Mutating a nanobody against an Aquimarina DUF3024 domain-containing protein

The target is a DUF3024 domain-containing protein from Aquimarina: MDASKIVDFNKAIIDSFIEELRPPADKRDQIDIGYKLVSKAYEFSEIRPDWMDASKKMEFPFAKIRYVKSQKVWKLYWMRGSGKWELYPELSDSESLQEVLQIIKEDKLHCFFG

The starting nanobody, numbered sequentially along its chain: QVQLQESGGGLVQAGGSLRLSCAASGSTLSTYNVGWYRQAPGKEREFVAGIDPDGYIKYADSVKGRFTISRDNDTVYLQMNSLKPEDTAVYYCAALNPKARYRRGYEIYWGQGTQVTVSS

Predicted complex (target, then binder):
């Protein structure tokens, strides 16, 4: 499977995860979640209007996942209060994208949503 | 749950002053981002002034030098000087806990508004 098809497959799974996790449509102008692909990592953020300028959107990163091709695993990171990414505690590397997304959704250690 | 109440609105002549207050029932506003917004008839609600828990303050360009936002523990104030007819609007207080997260209590609380009318 070429790299283009792998990225498309992951995007479809992650888009579905985001739709499942997003707030109801009528609340999305106040708070939403989304992701972006940055240097082959998927970075997840809360999206809010700037408190003091509603025309401006603010992103607050909370999770990052990255596929390490040489090891054939996903790595999961969370955002520390320091502003630095750290590997998620209690997760060894996972071959399953769905497993990693489920960990983010469950947030058992309160690392992603506090 | 935070309930906000604005007060201090009224009718004033151009060049005059008013002081608006925003108080929360059963809570203090000292840990909240607190802002004043206004909405004139037929216009969208617009930001006027805000203050965060660290004391950082921002004003809309249209009110800089004329309006002053301040806070004690329970109350946020908006001192409005050199009022113009263009400042006529319903003024709303809004509060947000900056530490609240998605799925962990994030909400913007709005007051009911107080009318400010500036006559020429």
């Amino acid at each position: 499977m070429d790299a283009s098809k792998i990225v498309d497959f992951n995007k479809a799974i992650i888009d579905s995860f985001i739709e499942e996790l997003r707030p109801p449509a009528d609340k999305r102008d106040q708070i939403d979640i989304g992701y972006k692909l940055v240097s082959k990592a998927y970075e997840f953020s809360e999206i809010r209007p700037d408190w003091m300028d509603a025309s401006k959107k603010m992103e607050f990163p909370f999770a990052k996942i990255r596929y390490v091709k040489s090891q054939k695993v996903w790595k999961l990171y969370w955002m520390r209060g320091s502003g630095k990414w750290e590997l998620y505690p209690e997760l060894s590397d996972s071959e399953s994208l769905q497993e990693v997304l489920q960990i983010i959704k469950e947030d058992k250690l309160h690392c992603f949503f506090g | 749950q935070v309930q906000l109440q604005e007060s201090g609105g009224g009718l004033v002549q151009a060049g005059g002053s008013l002081r608006l207050s925003c108080a929360a029932s059963g809570s203090t506003l000292s840990t909240y981002n607190v802002g004043w917004y206004r909405q004139a008839p037929g216009k969208e609600r617009e930001f006027v002034a805000g203050i965060d828990p660290d004391g950082y303050i921002k004003y809309a360009d249209s009110v800089k030098g004329r309006f002053t936002i301040s806070r004690d523990n329970d109350t946020v104030y908006l001192q409005m000087n050199s009022l113009k007819p263009e400042d006529t609007a319903v003024y709303y207080c809004a509060a947000l806990n900056p530490k609240a997260r998605y799925r962990r209590g994030y909400e913007i609380y709005w007051g009911q508004g107080t009318q400010v009318t500036v006559s020429s």

All structures and effects described here come from a structural model, so they are plausible predictions that no experiment has checked.

Step 1 was R101Y/Y102F in CDR3. R101 had formed a salt bridge with target E46, lain against F113 and hydrogen-bonded to the F112 backbone. Y102 had nestled among target P23, I31, I33, E46 and F113, with hydrogen bonds to E46 and the L21 backbone. Predicted binding was reduced, and the starting design remained the baseline. The variant could not be placed reliably on the target. Losing the charge or the hydroxyl might explain this, but the two cannot be separated here.

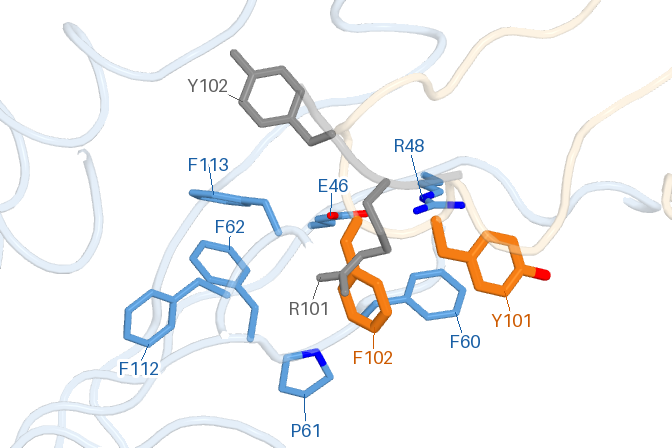
R101Y/Y102F laid onto the earlier pose near target E46, R48, F112 and F113, with old side chains gray, new ones orange and target residues blue. These views use one predicted model apiece and draw its polar contacts as dashes; the description keeps to bonds found in a majority of the models.

Step 2 tried Y102K alone, replacing the ring that sat against target P23, I31 and I33. This reduced predicted binding and was dropped. Again the model found no convincing binding arrangement. A flexible, charged lysine is probably a poor substitute for a flat ring among those nonpolar side chains.

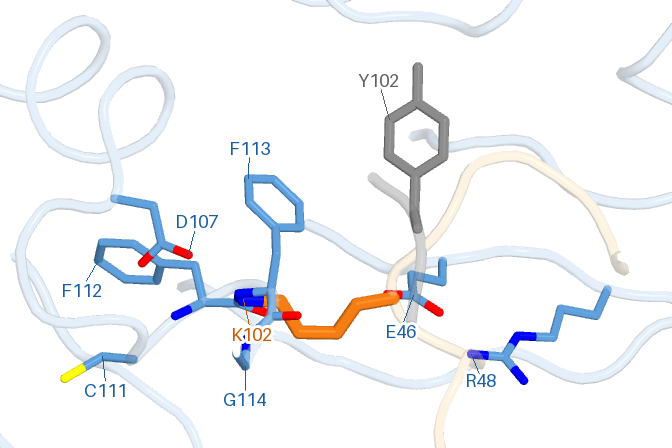
Y102K laid onto the earlier pose, with target E46, R48, F112 and F113.

Step 3 combined G50P in CDR2 with L96N in CDR3. G50 had only grazed target M52, and L96 had only grazed target W51. Predicted binding improved, making this the baseline. P50 now rested against both target residues and N96 against the tryptophan. Binder V34 and P98 gained backbone hydrogen bonds to target W51 and R48 respectively, while binder F47 lost contact with M52. The target's loop seems to have settled in more snugly, though neither mutation can be credited alone.

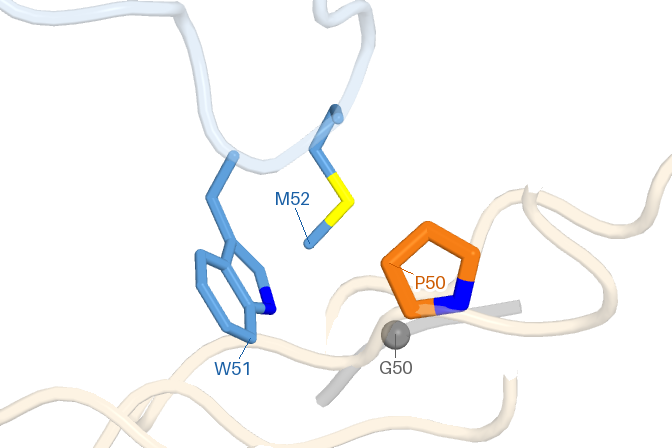
G50P beside target W51 and M52.

Step 4 was I51V, at a CDR2 residue in marginal contact with target W51 and M52. The result was improved predicted binding, and V51 was carried forward. The valine was just as peripheral as the isoleucine, so the contacts do not explain the gain.

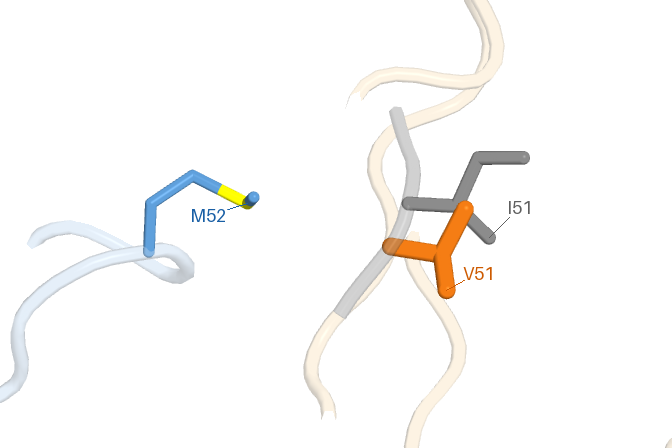
I51V with target M52.

Step 5 paired R103H with I108F in CDR3. R103 had stretched along target L21 and F113 and hydrogen-bonded to the K105 backbone, while I108 had touched target Q30 and W51. Predicted binding was greatly reduced, so the baseline stayed. F108 kept the same partners, but H103 retained only F113, and neighbouring Y102 lost its bond to target L21 and its side contacts with I33 and E46. Histidine's shorter reach is a plausible cause, although F108 may have contributed.

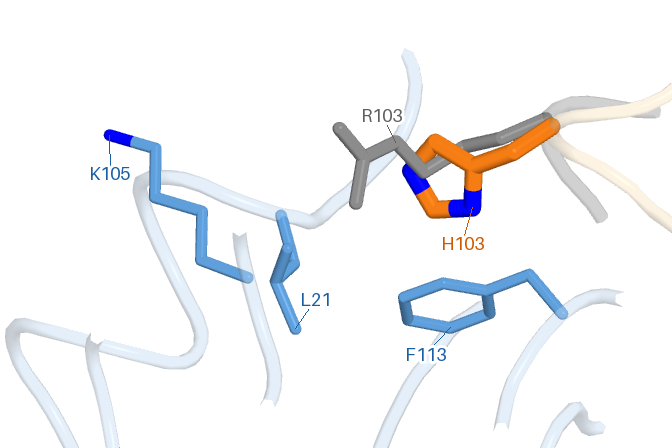
R103H with target L21, K105 and F113.

Step 6, R101V, replaced the arginine that paired with target E46, bonded to the F112 backbone and leaned on F113, close to the like-charged R48. A large reduction in predicted binding ruled it out. Valine still touched E46 and F113 but made neither polar interaction, and binder Y102 came away from F113. Arginine's polar tip apparently gave more than any repulsion from R48 cost.

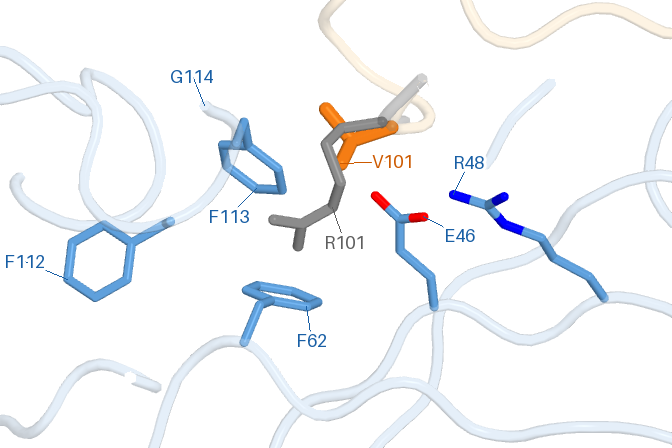
R101V among target E46, R48, F112 and F113.

Step 7 made the single mutation R103S, at the residue spanning target L21, F113 and the K105 backbone. Predicted binding was sharply reduced, and arginine was retained. Like histidine, serine touched only F113. Binder R104 also lost contact with F113, and Y106 its hydrogen bond to target Q30. Both replacements suggest that position 103 needs a long side chain that can cover L21 and still reach K105.

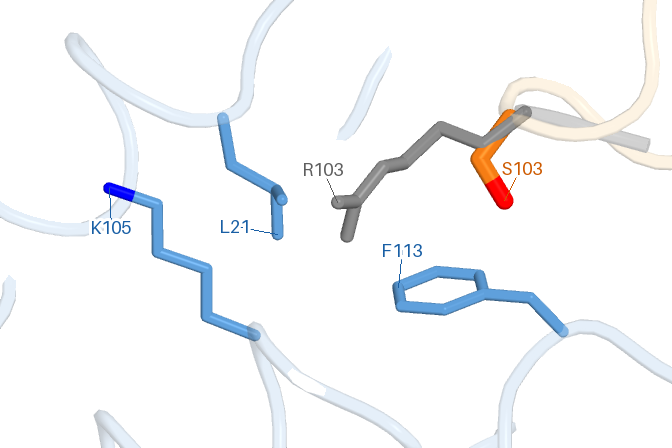
R103S with target L21, K105 and F113.

Step 8 was Y106R in CDR3. The tyrosine had lain against target I31 and R48 and hydrogen-bonded to the Q30 backbone. The mutation greatly reduced predicted binding and was discarded. No dependable pose emerged. Removing the ring probably cost useful packing, and a positive charge beside target R48 may have added repulsion.

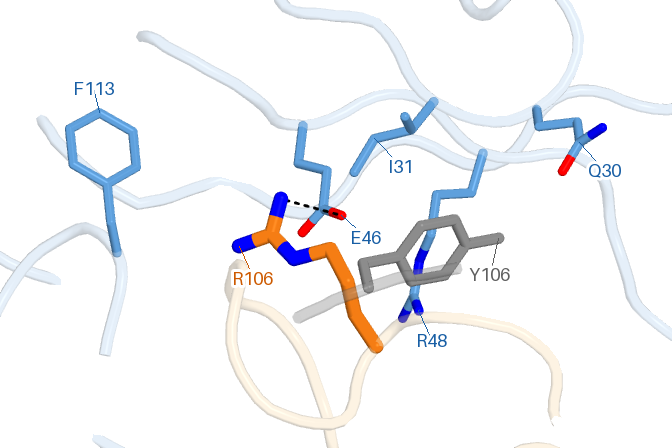
Y106R with target Q30, I31 and R48.

Step 9 introduced R104F in CDR3. R104 had made a salt bridge with target D107, hydrogen-bonded to H110 and the G114 backbone, and touched F113 and G114. Predicted binding came out much reduced, leaving the baseline as it was. Phenylalanine kept only the F113 contact, and binder R103 lost its own hold on that residue. A nonpolar ring cannot supply the charge or hydrogen bonds this site seems to favor.

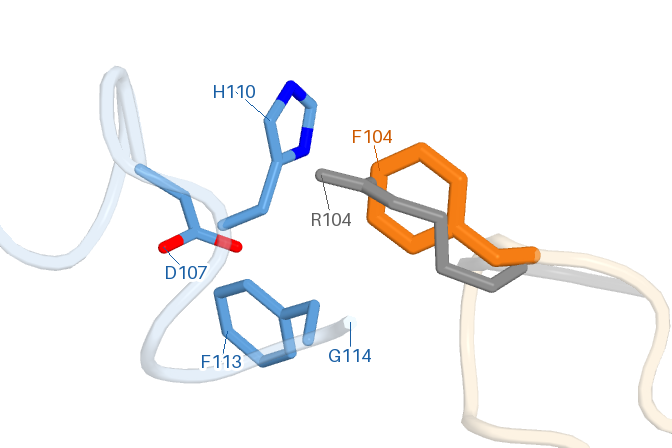
R104F with target D107, H110, F113 and G114.

Step 10 was A100L, at a CDR3 position that met the target only through a backbone hydrogen bond to R48. Predicted binding was improved, and L100 joined the baseline. The backbone bond persisted, and the leucine found no new partner. Binder Y37 came to rest against target W51, while R101 lost its bond to target F112 and Y102 lost its bond to L21 and its side contact with E46. The contacts give no clear reason for the gain, though leucine may influence the loop's shape.

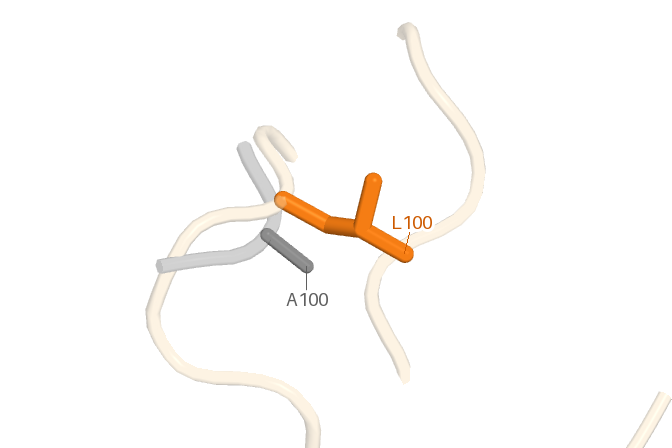
A100L, with no target residue close enough to be drawn.

Step 11, L100A/Y102L, restored the alanine at the position backbone-bonded to target R48 and replaced the tyrosine resting on target P23 and I31. Together they reduced predicted binding heavily, and neither was kept. Both backbone bonds survived, and L102 touched P23, I31 and I33. Binder R101 and Y106 even regained bonds to target F112 and Q30. Undoing the previous gain likely explains part of the loss, and leucine may also fill the site less well than a ring.

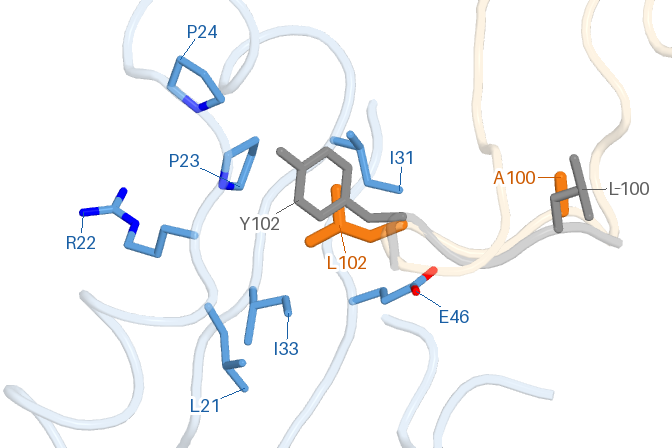
L100A/Y102L near target L21, P23, I31, I33 and E46.

Step 12 tested N96F, where the asparagine sat against target W51. Predicted binding was strongly reduced, so N96 stayed. Phenylalanine still touched the tryptophan, but binder A94 and I108 no longer did, and V34 lost its backbone bond to it. The larger ring probably nudged W51 out of its seat.

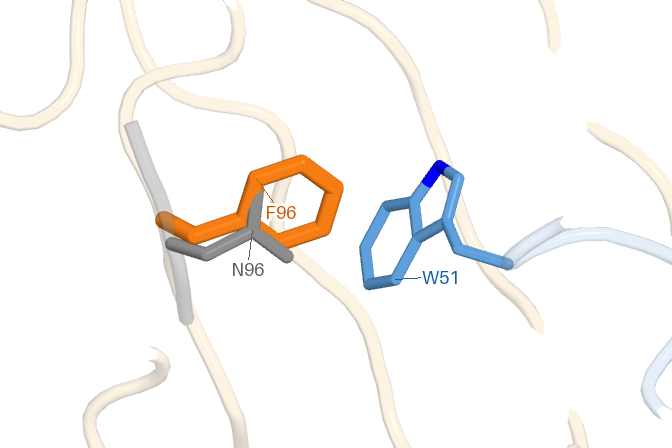
N96F beside target W51.

Step 13 was D52E in CDR2, lengthening an acidic side chain that lay against target M52. With reduced predicted binding, it was set aside. Glutamate touched the same methionine and nothing else shifted, so the contacts leave this result unexplained.

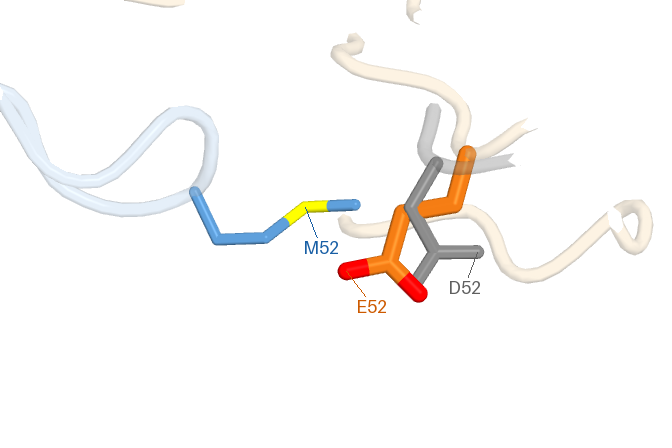
D52E beside target M52.

Step 14 tried Y102D, at the ring that covered target P23 and I31 while its backbone bonded to E46. The reduction in predicted binding was large, and tyrosine was kept. The model could not settle on a pose. Aspartate and lysine carry opposite charges yet both fared poorly, which suggests that the site prefers a broad, uncharged side chain.

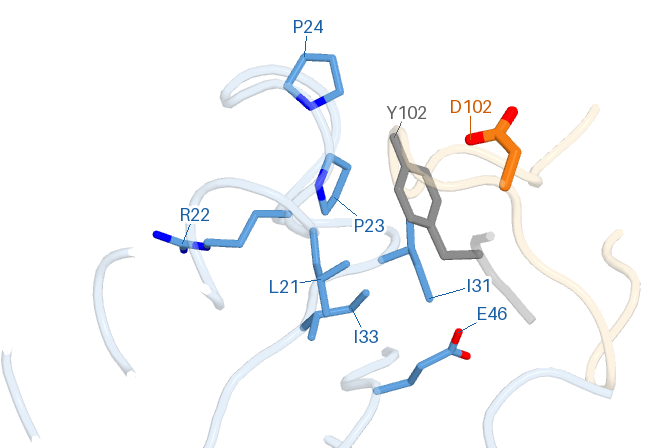
Y102D laid onto the earlier pose, with target P23, I31, I33 and E46.

Step 15, R104S, shortened the residue linked to target D107, H110, F113 and G114. Predicted binding was greatly reduced, and the baseline held. Serine made only a hydrogen bond to the F113 backbone. With both an aromatic and a small polar replacement doing badly, arginine's combination of reach, charge and hydrogen-bond donors looks important.

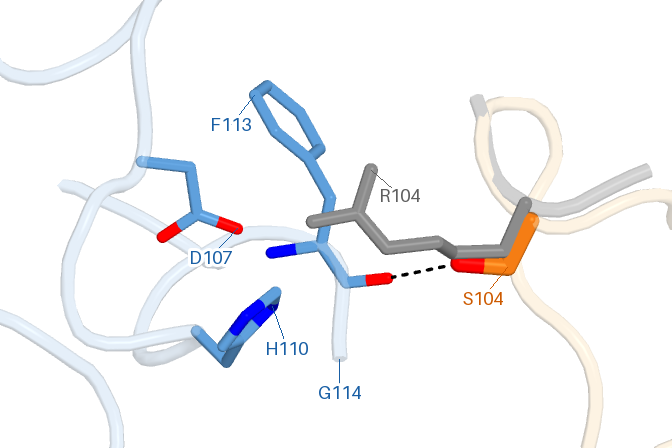
R104S with target D107, H110, F113 and G114.

Step 16 combined D52T and Y56W in CDR2. Binder D52 had rested on target M52, which Y56 only brushed. The pair was rejected after a steep reduction in predicted binding. The new residues met the methionine much as the old ones had, and binder R101 and Y102 regained their bonds to target F112 and L21. The contacts do not account for the loss, and it cannot be assigned to either mutation.

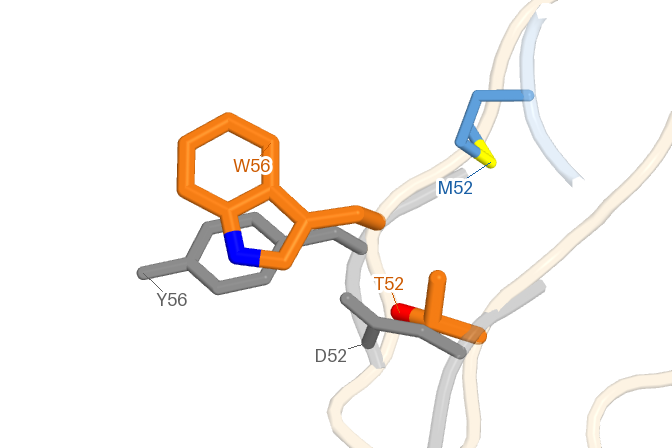
D52T/Y56W near target M52.

Step 17 was G35Q in CDR1, where the glycine had only slight contact with target W51. This left predicted binding much reduced and was not adopted. Glutamine hardly engaged the tryptophan either. Binder D52 picked up a contact with it, but Y37 and A94 lost theirs, and the V34 backbone bond disappeared. Glycine probably helps by leaving room for the target's ring.

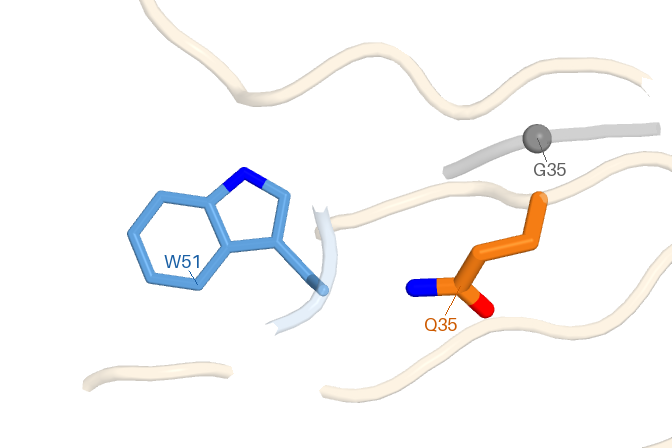
G35Q beside target W51.

Step 18 made G35F/N97G, changing the glycine near target W51 and a CDR3 asparagine that skimmed target R48. Predicted binding was again greatly reduced, and both mutations were dropped. The variant had no trustworthy placement. Crowding at position 35 would fit the glutamine result, although G97 might also have loosened CDR3.

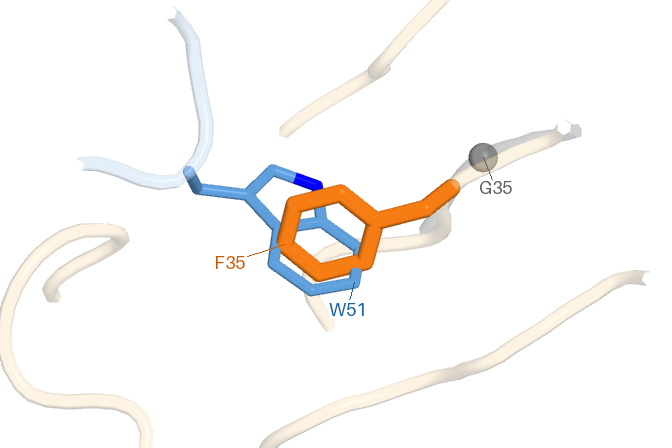
G35F laid onto the earlier pose beside target W51.

Step 19 was Y106Q, replacing the ring that lay against target I31 and R48. It brought a large reduction in predicted binding, so tyrosine stayed. Glutamine kept I31 but lost R48, and binder Y37 slipped off target W51. Since neutral glutamine did badly as well as arginine, the missing ring is a likelier common cause than charge. Aromatic faces often stack well against an arginine such as R48.

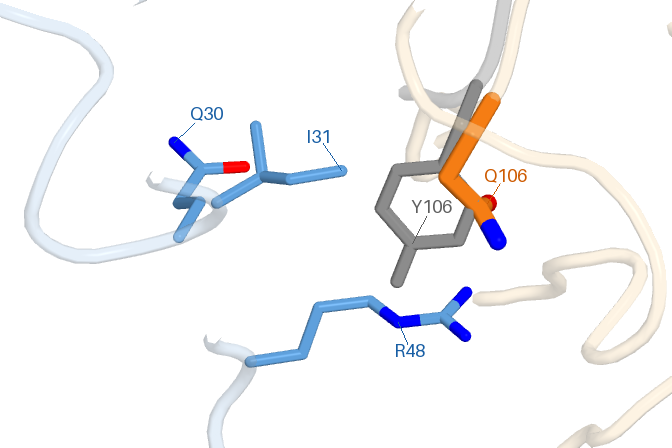
Y106Q with target Q30, I31 and R48.

The best design overall came from step 10 and carried G50P/I51V/L96N/A100L. Its predicted binding was greatly improved over the start, with moderate confidence in the modelled interface.

Its sequence: QVQLQESGGGLVQAGGSLRLSCAASGSTLSTYNVGWYRQAPGKEREFVAPVDPDGYIKYADSVKGRFTISRDNDTVYLQMNSLKPEDTAVYYCAANNPKLRYRRGYEIYWGQGTQVTVSS

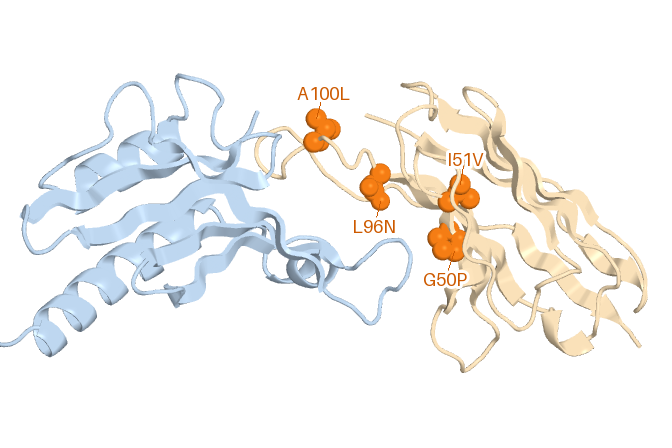
The final complex, with the target pale blue, the binder pale orange and the side chains that differ from the start as orange spheres.

For this target, the predictions favor a CDR3 that keeps its arginines and tyrosines. Binder R104 supplies charge and hydrogen bonds to target D107, H110 and G114, and R103 has the length to span L21, F113 and the K105 backbone. Arginine is also preferred at 101, against target E46 and F113, although the best model no longer showed a clear salt bridge there. Tyrosine suits 102, over target P23 and I31, and 106, against I31 and R48. Backbone hydrogen bonds from binder 98 and 100 to target R48, and from 102 to E46, help position the loop.

The predictions also favor a snug, uncrowded seat for target W51, lined by binder N33, V34, Y37, P50, A94, N96 and I108, with glycine at 35 leaving space. Target M52 rests against binder P50, D52 and K58. Binder V51 and L100 are worth keeping, even though their contacts do not show why. The changes to avoid are added bulk at 35 or 96, a charge at 102, loss of the ring at 106, and shorter, uncharged replacements for the arginines at 101, 103 and 104.